Scientist: The target is a DUF4325 domain-containing protein from Bacteroidales: MCTINIKEVLESQNSLPNAGKILYNTIVDAIASDDKVVANMEGVSSLPSVFLNVSIGKIIDEYDMETLKSHIMFSKITRHQADRLKDYLLRYNQSPRSVSELK

The starting antibody Fv, numbered sequentially along each chain, is: VH: EVQLVQSGAEVKKPGESLKISCKGSGYIFIQNPIGWVRQMPGKGLEWMGYINPFWDLKRYSEKFKVQVTISADKSISTAYLQWSSLKASDTAMYYCARDAVFISSLSEDYVWGQGTLVTVSS VL: DIVMTQTPLSLSVTPGQPASISCRSSQSLLTSSGNSLLHWYLQKPGQSPQLLIYEASNRASGVPDRFSGSGSGTDFTLKISRVEAEDVGVYYCMQTRSDPSTFGQGTKVEIK

Predicted complex (target, then binder):
């Protein structure tokens, strides 16, 4: 089980893509080692789409939704944060991703 | 304070259906998976399965996956364990547990329900 | 499923004496972070189980320091340095490394 503090990642990186890449790599490593990621959401004020696209969105694109659900849990998540993530994920429940978006 | 409050004891006959409940309070329900544990009279603890309410993800131990249904209603912070047709061998104490699925240094409360005794006899 | 095996299954202890319970898993419980996802519970008579030790060696909040856990990978030990009357009950090891989680058979501890 691998813990990642999302507030610290967002605050420590000079860009949202770099922050997202850290979360992405953490999840990829967990998939490879048959492990789970615990993403601590305490104190996170926003979840920008740029951050999500490069992290959990990229995992869905490269693997699938079931793989994402099986390898990440969110600790200390607020209802507002949960609503934001659910809203973001709706795009994957309603239509398949186009080939052009993968590359 | 984090609590899991289970529904009351049940006395049923073989072939009847049953749905027992586990209501969480004092925390945001989707934060943690809820697991179900069986304890047959005089026996040890058996892990049945869990639901992660955030993902609607269910996992069952192989022994139980065709015998019970695990579900949740997020709008009322309640998890459920359900049988379509009870057998006498289903007589047991049933616990729900929040942190028996996910235990780490980040866990602040290690909470189990009080148990629901289910008695199935002809 | 990961099989958890406890020994002994029953233990009778003179008050004030130490007790030791062993738990072995059929597969390694190590994560890439070096933690072992092995936990110890106590079920006192008539009560729900309560967590004693998490991740092999960490005491849960409010657990007396006479309880200690050790081990890594596949072999784990729970020790009670001085058994007291309130320590009577059934001790379970449990793993959360792989879905589904699994329990050991339990070790009943009694005062003689």
């Amino acid at each position: 089980m691998c813990t990642i503090n999302i507030k610290e990642v967002l605050e420590s990186q000079n860009s949202l893509p770099n922050a997202g890449k850290i979360l992405y790599n953490t999840i990829v490593d967990a998939i490879a080692s048959d492990d789970k990621v615990v993403a601590n959401m305490e104190g996170v004020s926003s979840l920008p789409s740029v951050f999500l696209n490069v992290s959990i969105g990229k995992i869905i694109d490269e693997y699938d939704m079931e793989t994402l659900k099986s390898h990440i849990m969110f600790s200390k998540i607020t209802r507002h944060q949960a609503d934001r993530l659910k809203d973001y994920l709706l795009r994957y429940n309603q239509s398949p991703r186009s080939v052009s978006e993968l590359k | 304070e984090v609590q899991l409050v289970q529904s009351g004891a049940e006395v049923k006959k073989p072939g009847e259906s049953l749905k027992i409940s586990c209501k969480g309070s004092g925390y945001i329900f989707i934060q943690n998976p809820i697991g179900w544990v069986r304890q047959m009279p005089g026996k040890g603890l058996e892990w049945m399965g869990y639901i992660n309410p955030f993902w609607d993800l269910k996992r069952y131990s192989e022994k139980f996956k065709v015998q019970v249904t695990i579900s949740a209603d997020k709008s009322i912070s309640t998890a459920y364990l359900q049988w379509s047709s009870l057998k006498a061998s289903d007589t047991a104490m049933y616990y729900c547990a929040r942190d028996a699925v996910f235990i780490s240094s980040l866990s602040e409360d290690y909470v189990w329900g009080q148990g629901t005794l289910v008695t199935v006899s002809s | 499923d990961i099989v958890m095996t406890q020994t002994p299954l029953s233990l009778s202890v003179t008050p004030g004496q130490p007790a030791s319970i062993s738990c072995r898993s059929s597969q390694s419980l190590l994560t890439s972070s070096g933690n072992s996802l092995l936990h110890w519970y106590l079920q006192k008579p008539g009560q729900s189980p309560q967590l004693l030790i998490y991740e092999a060696s960490n005491r849960a909040s409010g657990v007396p320091d006479r309880f200690s856990g050790s081990g890594s990978g596949t072999d784990f030990t729970l020790k009670i340095s001085r058994v007291e009357a309130e320590d009577v009950g059934v001790y379970y090891c449990m793993q959360t490394r792989s879905d589904p989680s699994t329990f050991g058979q339990g070790t009943k501890v009694e005062i003689k």

All structures and effects of replacements here are computed predictions, not measurements.

Is complex formation favoured or disfavoured by heavy-chain P33Y?

Colleague: Strongly disfavoured, the prediction says. This CDR-H1 proline rests against target M73, and with tyrosine there the antibody has no reliable placement. A large aromatic ring may not fit the space, or the loop may need proline's rigidity.

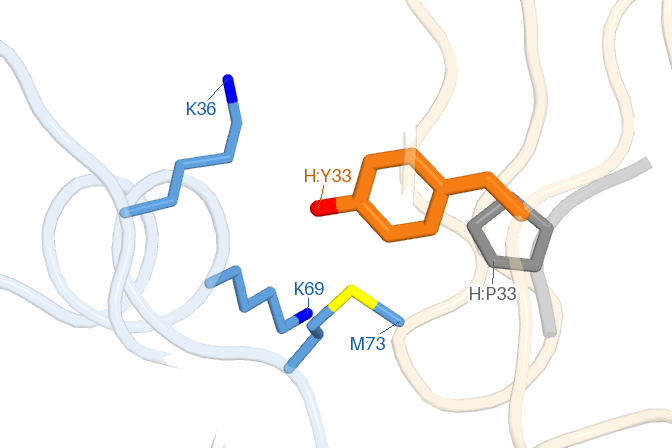
Heavy-chain P33Y, with the old side chain in gray, the new one in orange, and target K36, K69 and M73 in blue. Only one of the repeated predictions is pictured each time, with dashes for its possible hydrogen bonds; the discussion ignores those that don't recur across predictions.

Scientist: Is the heavy-chain L57I mutant predicted to bind more strongly?

Colleague: No, it is predicted to bind far more weakly. In CDR-H2, L57 only grazes target E66, K69 and S70, yet isoleucine leaves the docking uncertain. Such light contacts don't explain the loss, though branching closer to the backbone may disturb the loop.

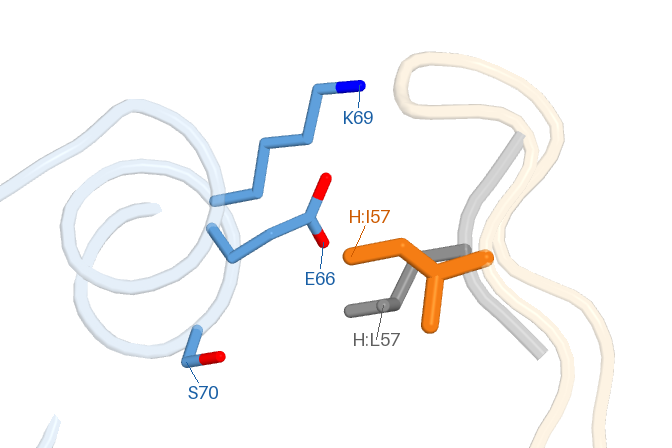
Heavy-chain L57I with target E66, K69 and S70.

Scientist: Does light-chain N35K bind more tightly than the parent?

Colleague: Yes, predicted binding is tighter, and this mutant becomes the parent. Neither residue at this CDR-L1 position keeps a steady contact with the target. Elsewhere, heavy-chain I28 gains packing against target R79, and heavy-chain L106 against target T3, so the benefit may be indirect.

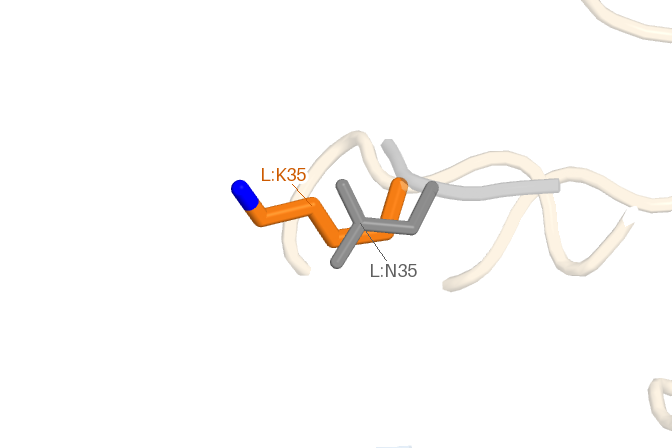
Light-chain N35K, with no target residue near enough to be drawn.

Scientist: Any binding benefit from light-chain D99N?

Colleague: None. It's a large predicted liability. D99 in CDR-L3 forms a salt bridge with target K36, whereas asparagine finds no lasting partner. Heavy-chain L106 also loses contact with target N40, and light-chain L37 with target M1. Asparagine is similar in shape but neutral, which suggests the charge is what matters.

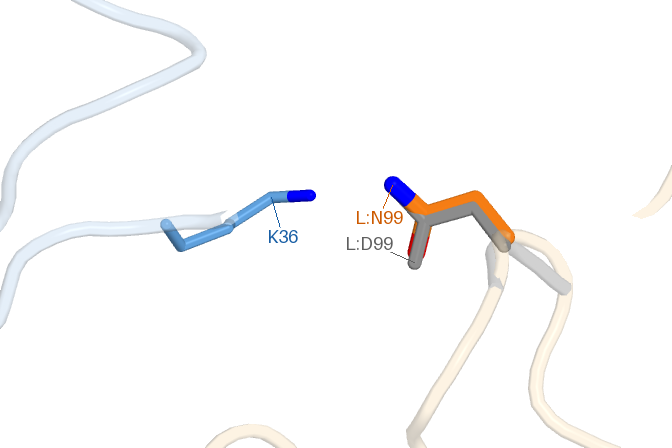
Light-chain D99N with target K36.

Scientist: Does heavy-chain Q31W favour or disfavour the complex?

Colleague: It heavily disfavours it in the prediction. Q31 in CDR-H1 lies against target K76 and I77 and hydrogen-bonds to the I77 backbone. The mutant has no dependable docked arrangement, perhaps because a rigid indole cannot follow that target loop as a slender glutamine can.

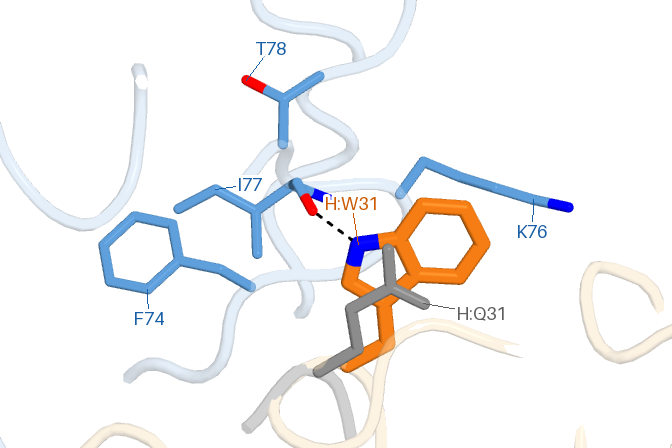
Heavy-chain Q31W with target F74, K76, I77 and T78.

Scientist: Is heavy-chain W55N expected to strengthen binding?

Colleague: No, binding is expected to be much weaker. W55 in CDR-H2 nestles among target L68, K69, I72, F74 and L89, and hydrogen-bonds to the backbone of K69 and I72. With asparagine, no convincing complex emerges. A small amide can offer hydrogen bonds, but presumably cannot cover this largely hydrophobic patch.

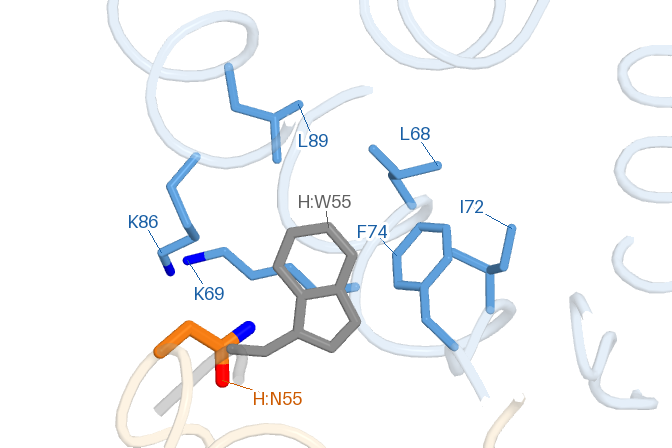
Heavy-chain W55N laid onto the parent's pose, with target L68, K69, I72, F74, K86 and L89.

Scientist: Does the heavy-chain S104I mutant hold the target more tightly than the parent?

Colleague: No, modelled binding is weaker. The CDR-H3 serine touches target M1, while isoleucine meets target V38 instead, and heavy-chain L106 loses its packing against target T3 and N40. The new hydrophobic contact seems to come at the expense of the surrounding loop's fit.

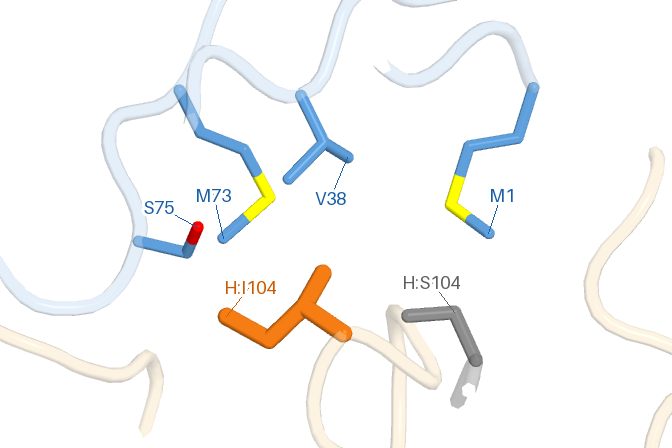
Heavy-chain S104I, with the parent laid onto the new pose, beside target M1, V38, M73 and S75.

Scientist: Any benefit from heavy-chain L57V?

Colleague: None, it's a severe liability in the prediction. Valine does settle against target K69, where leucine only skims E66, K69 and S70, so contacts don't account for the loss. Valine and isoleucine both branch at the beta carbon and both fare badly, suggesting that the backbone here tolerates that shape poorly.

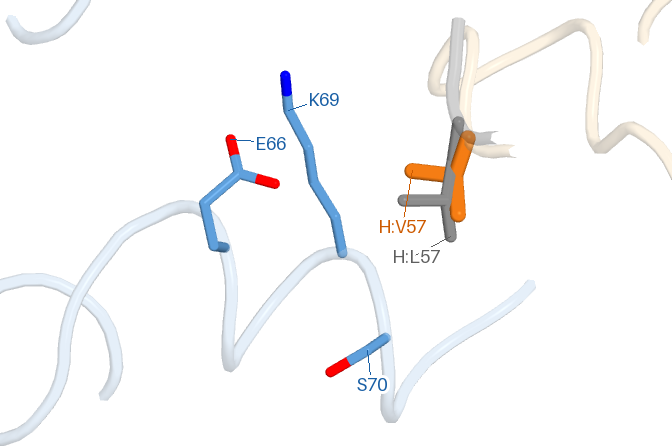
Heavy-chain L57V with target E66, K69 and S70.

Scientist: Is complex formation favoured or disfavoured by heavy-chain I28L?

Colleague: Favoured, as computed, so it joins light-chain N35K in the parent. Both side chains lie against target T78 and R79 from CDR-H1, and the unchanged partners leave the gain unexplained. Leucine has the same size but branches farther out, which may let it sit more comfortably.

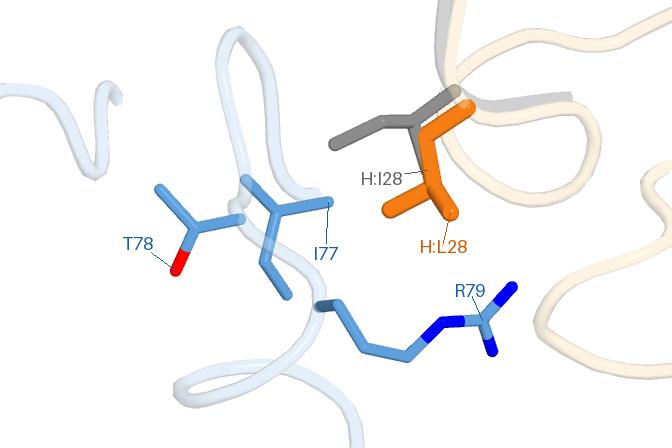
Heavy-chain I28L with target I77, T78 and R79.

Scientist: Is the heavy-chain F102W mutant predicted to bind more strongly?

Colleague: No, the prediction is weaker binding. F102 in CDR-H3 covers target M1, V38 and M73. Tryptophan keeps the methionines and reaches target K36, H71 and I72, but gives up V38, which heavy-chain L106 now touches. The larger ring may be too bulky to seat well, even though it reaches farther.

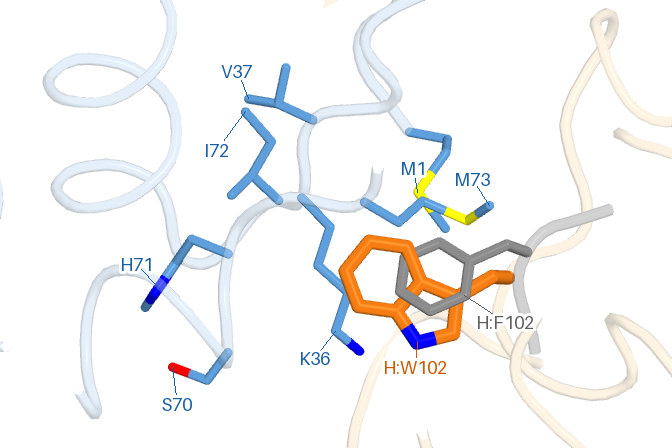
Heavy-chain F102W with target M1, K36, H71, I72 and M73.

Scientist: Does light-chain S98N tighten binding relative to the parent?

Colleague: No, predicted binding is essentially unchanged, and the parent keeps serine. Either residue in CDR-L3 merely brushes target D34, consistent with a peripheral position that accepts one small polar group for another.

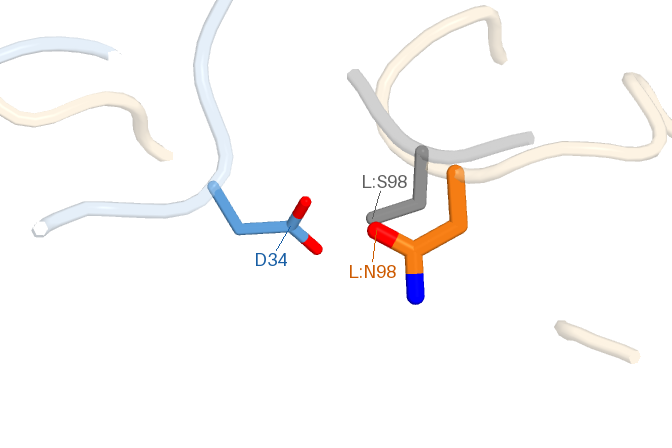
Light-chain S98N with target D34.

Scientist: Any binding benefit from heavy-chain L106D?

Colleague: No predicted benefit and no harm, so it isn't carried forward. This CDR-H3 leucine leans on target T3 and N40, while aspartate hydrogen-bonds to target N40 and S75. These partners are polar, so the hydrogen bonds plausibly offset the lost packing.

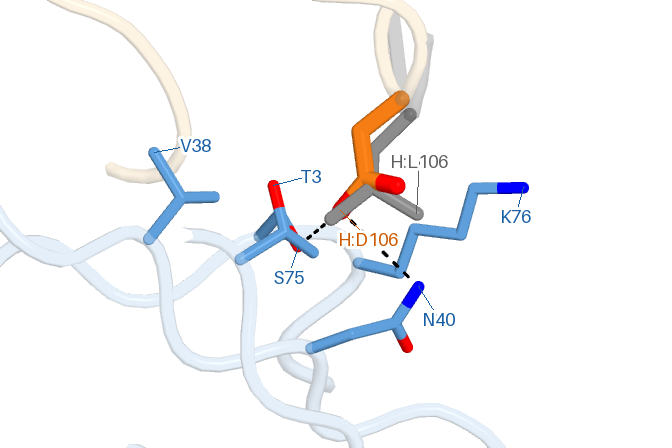
Heavy-chain L106D with target T3, V38, N40, S75 and K76.

Scientist: Does heavy-chain R59S favour or disfavour complex formation?

Colleague: Neither. Modelled formation is about the same, and arginine stays. In the parent, this CDR-H2 residue hardly reaches target S70, and serine has no persistent contact. There is apparently little to lose by shortening it.

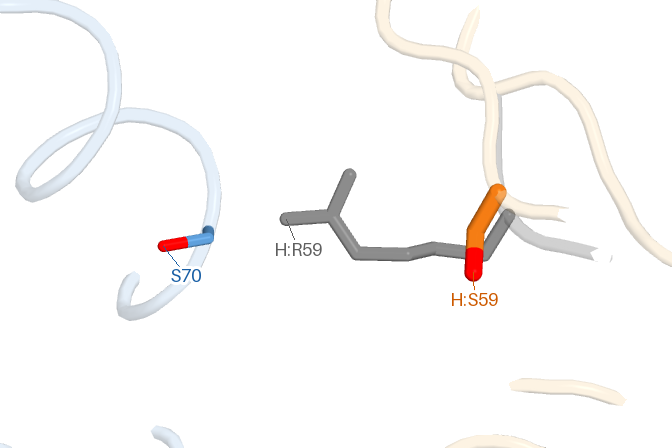
Heavy-chain R59S with target S70.

Scientist: Is stronger binding expected from heavy-chain Q31Y?

Colleague: No, weaker binding is expected. Glutamine's packing against target K76 and I77 goes, along with its hydrogen bond to the I77 backbone. Tyrosine instead meets target R79, A82 and K86 on the helix, and heavy-chain F54 gains contact with target L89. As with tryptophan, an aromatic ring seems a poor substitute for glutamine's fit along the target loop.

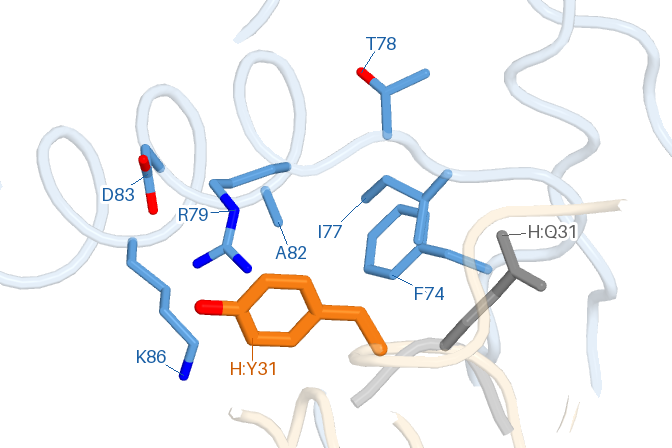
Heavy-chain Q31Y with target I77, R79, A82 and K86.

Scientist: Does the heavy-chain F102Y mutant bind more tightly than the parent?

Colleague: Yes, it is predicted to bind more tightly, and the replacement is kept. Tyrosine retains phenylalanine's contacts with target M1, V38 and M73 and adds K36 and I72. Heavy-chain L106 also gains target V38, although heavy-chain Q31 loses its hydrogen bond to target I77. Unlike tryptophan, tyrosine extends the ring's reach without leaving V38, which may explain the difference.

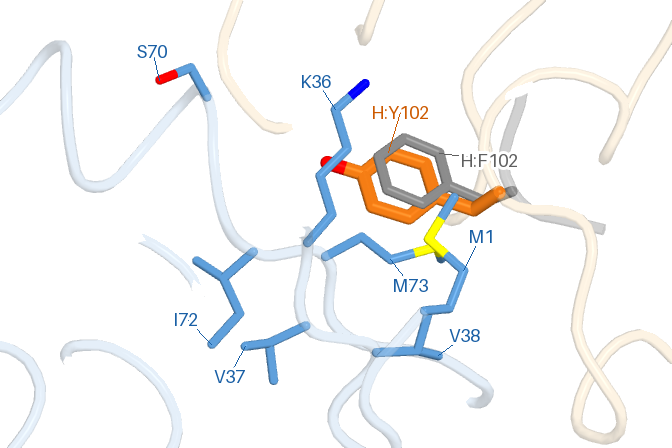
Heavy-chain F102Y with target M1, K36, V38, I72 and M73.

Scientist: Which design comes out best overall?

Colleague: The one combining light-chain N35K with heavy-chain I28L and F102Y. Its predicted binding is far better than the starting antibody's, and its interface is modelled with confidence: VH: EVQLVQSGAEVKKPGESLKISCKGSGYLFIQNPIGWVRQMPGKGLEWMGYINPFWDLKRYSEKFKVQVTISADKSISTAYLQWSSLKASDTAMYYCARDAVYISSLSEDYVWGQGTLVTVSS VL: DIVMTQTPLSLSVTPGQPASISCRSSQSLLTSSGKSLLHWYLQKPGQSPQLLIYEASNRASGVPDRFSGSGSGTDFTLKISRVEAEDVGVYYCMQTRSDPSTFGQGTKVEIK

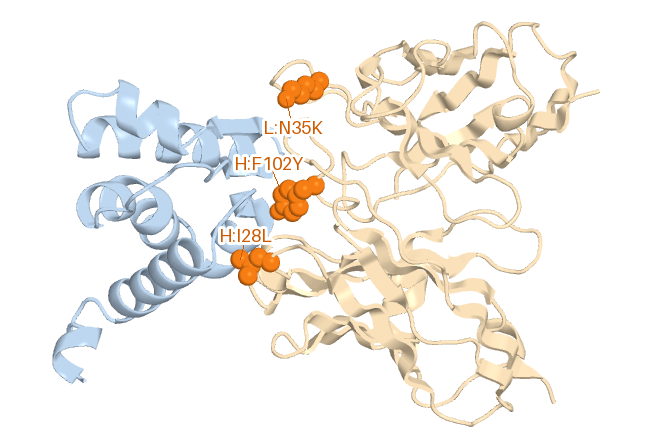
The final complex, with the target pale blue, the antibody pale orange, and side chains that differ from the start as orange spheres.

Scientist: So what does this target want from a binder?

Colleague: The predictions favour aromatic side chains on its hydrophobic patches. Heavy-chain W55 covers target L68, I72, F74 and L89, with the untested heavy-chain F54 alongside. Heavy-chain position 102 covers target M1, V38 and M73, where tyrosine does better than phenylalanine and tryptophan worse.

Around these, they favour a negative charge at light-chain 99 facing target K36, and leucine at heavy-chain 28 and 57. Glutamine is preferred at heavy-chain 31, perhaps for its shape, since the best design lacks its hydrogen bond. Lysine is preferred at light-chain 35, and in the final complex it hydrogen-bonds to the backbone of target M1. Heavy-chain 59 and 106 and light-chain 98 tolerate the replacements tried.

The predictions argue against neutralising light-chain D99, swapping heavy-chain W55 for a small polar residue, placing large aromatics at heavy-chain 31 or 33, and using beta-branched hydrophobic residues at heavy-chain 57 or 104.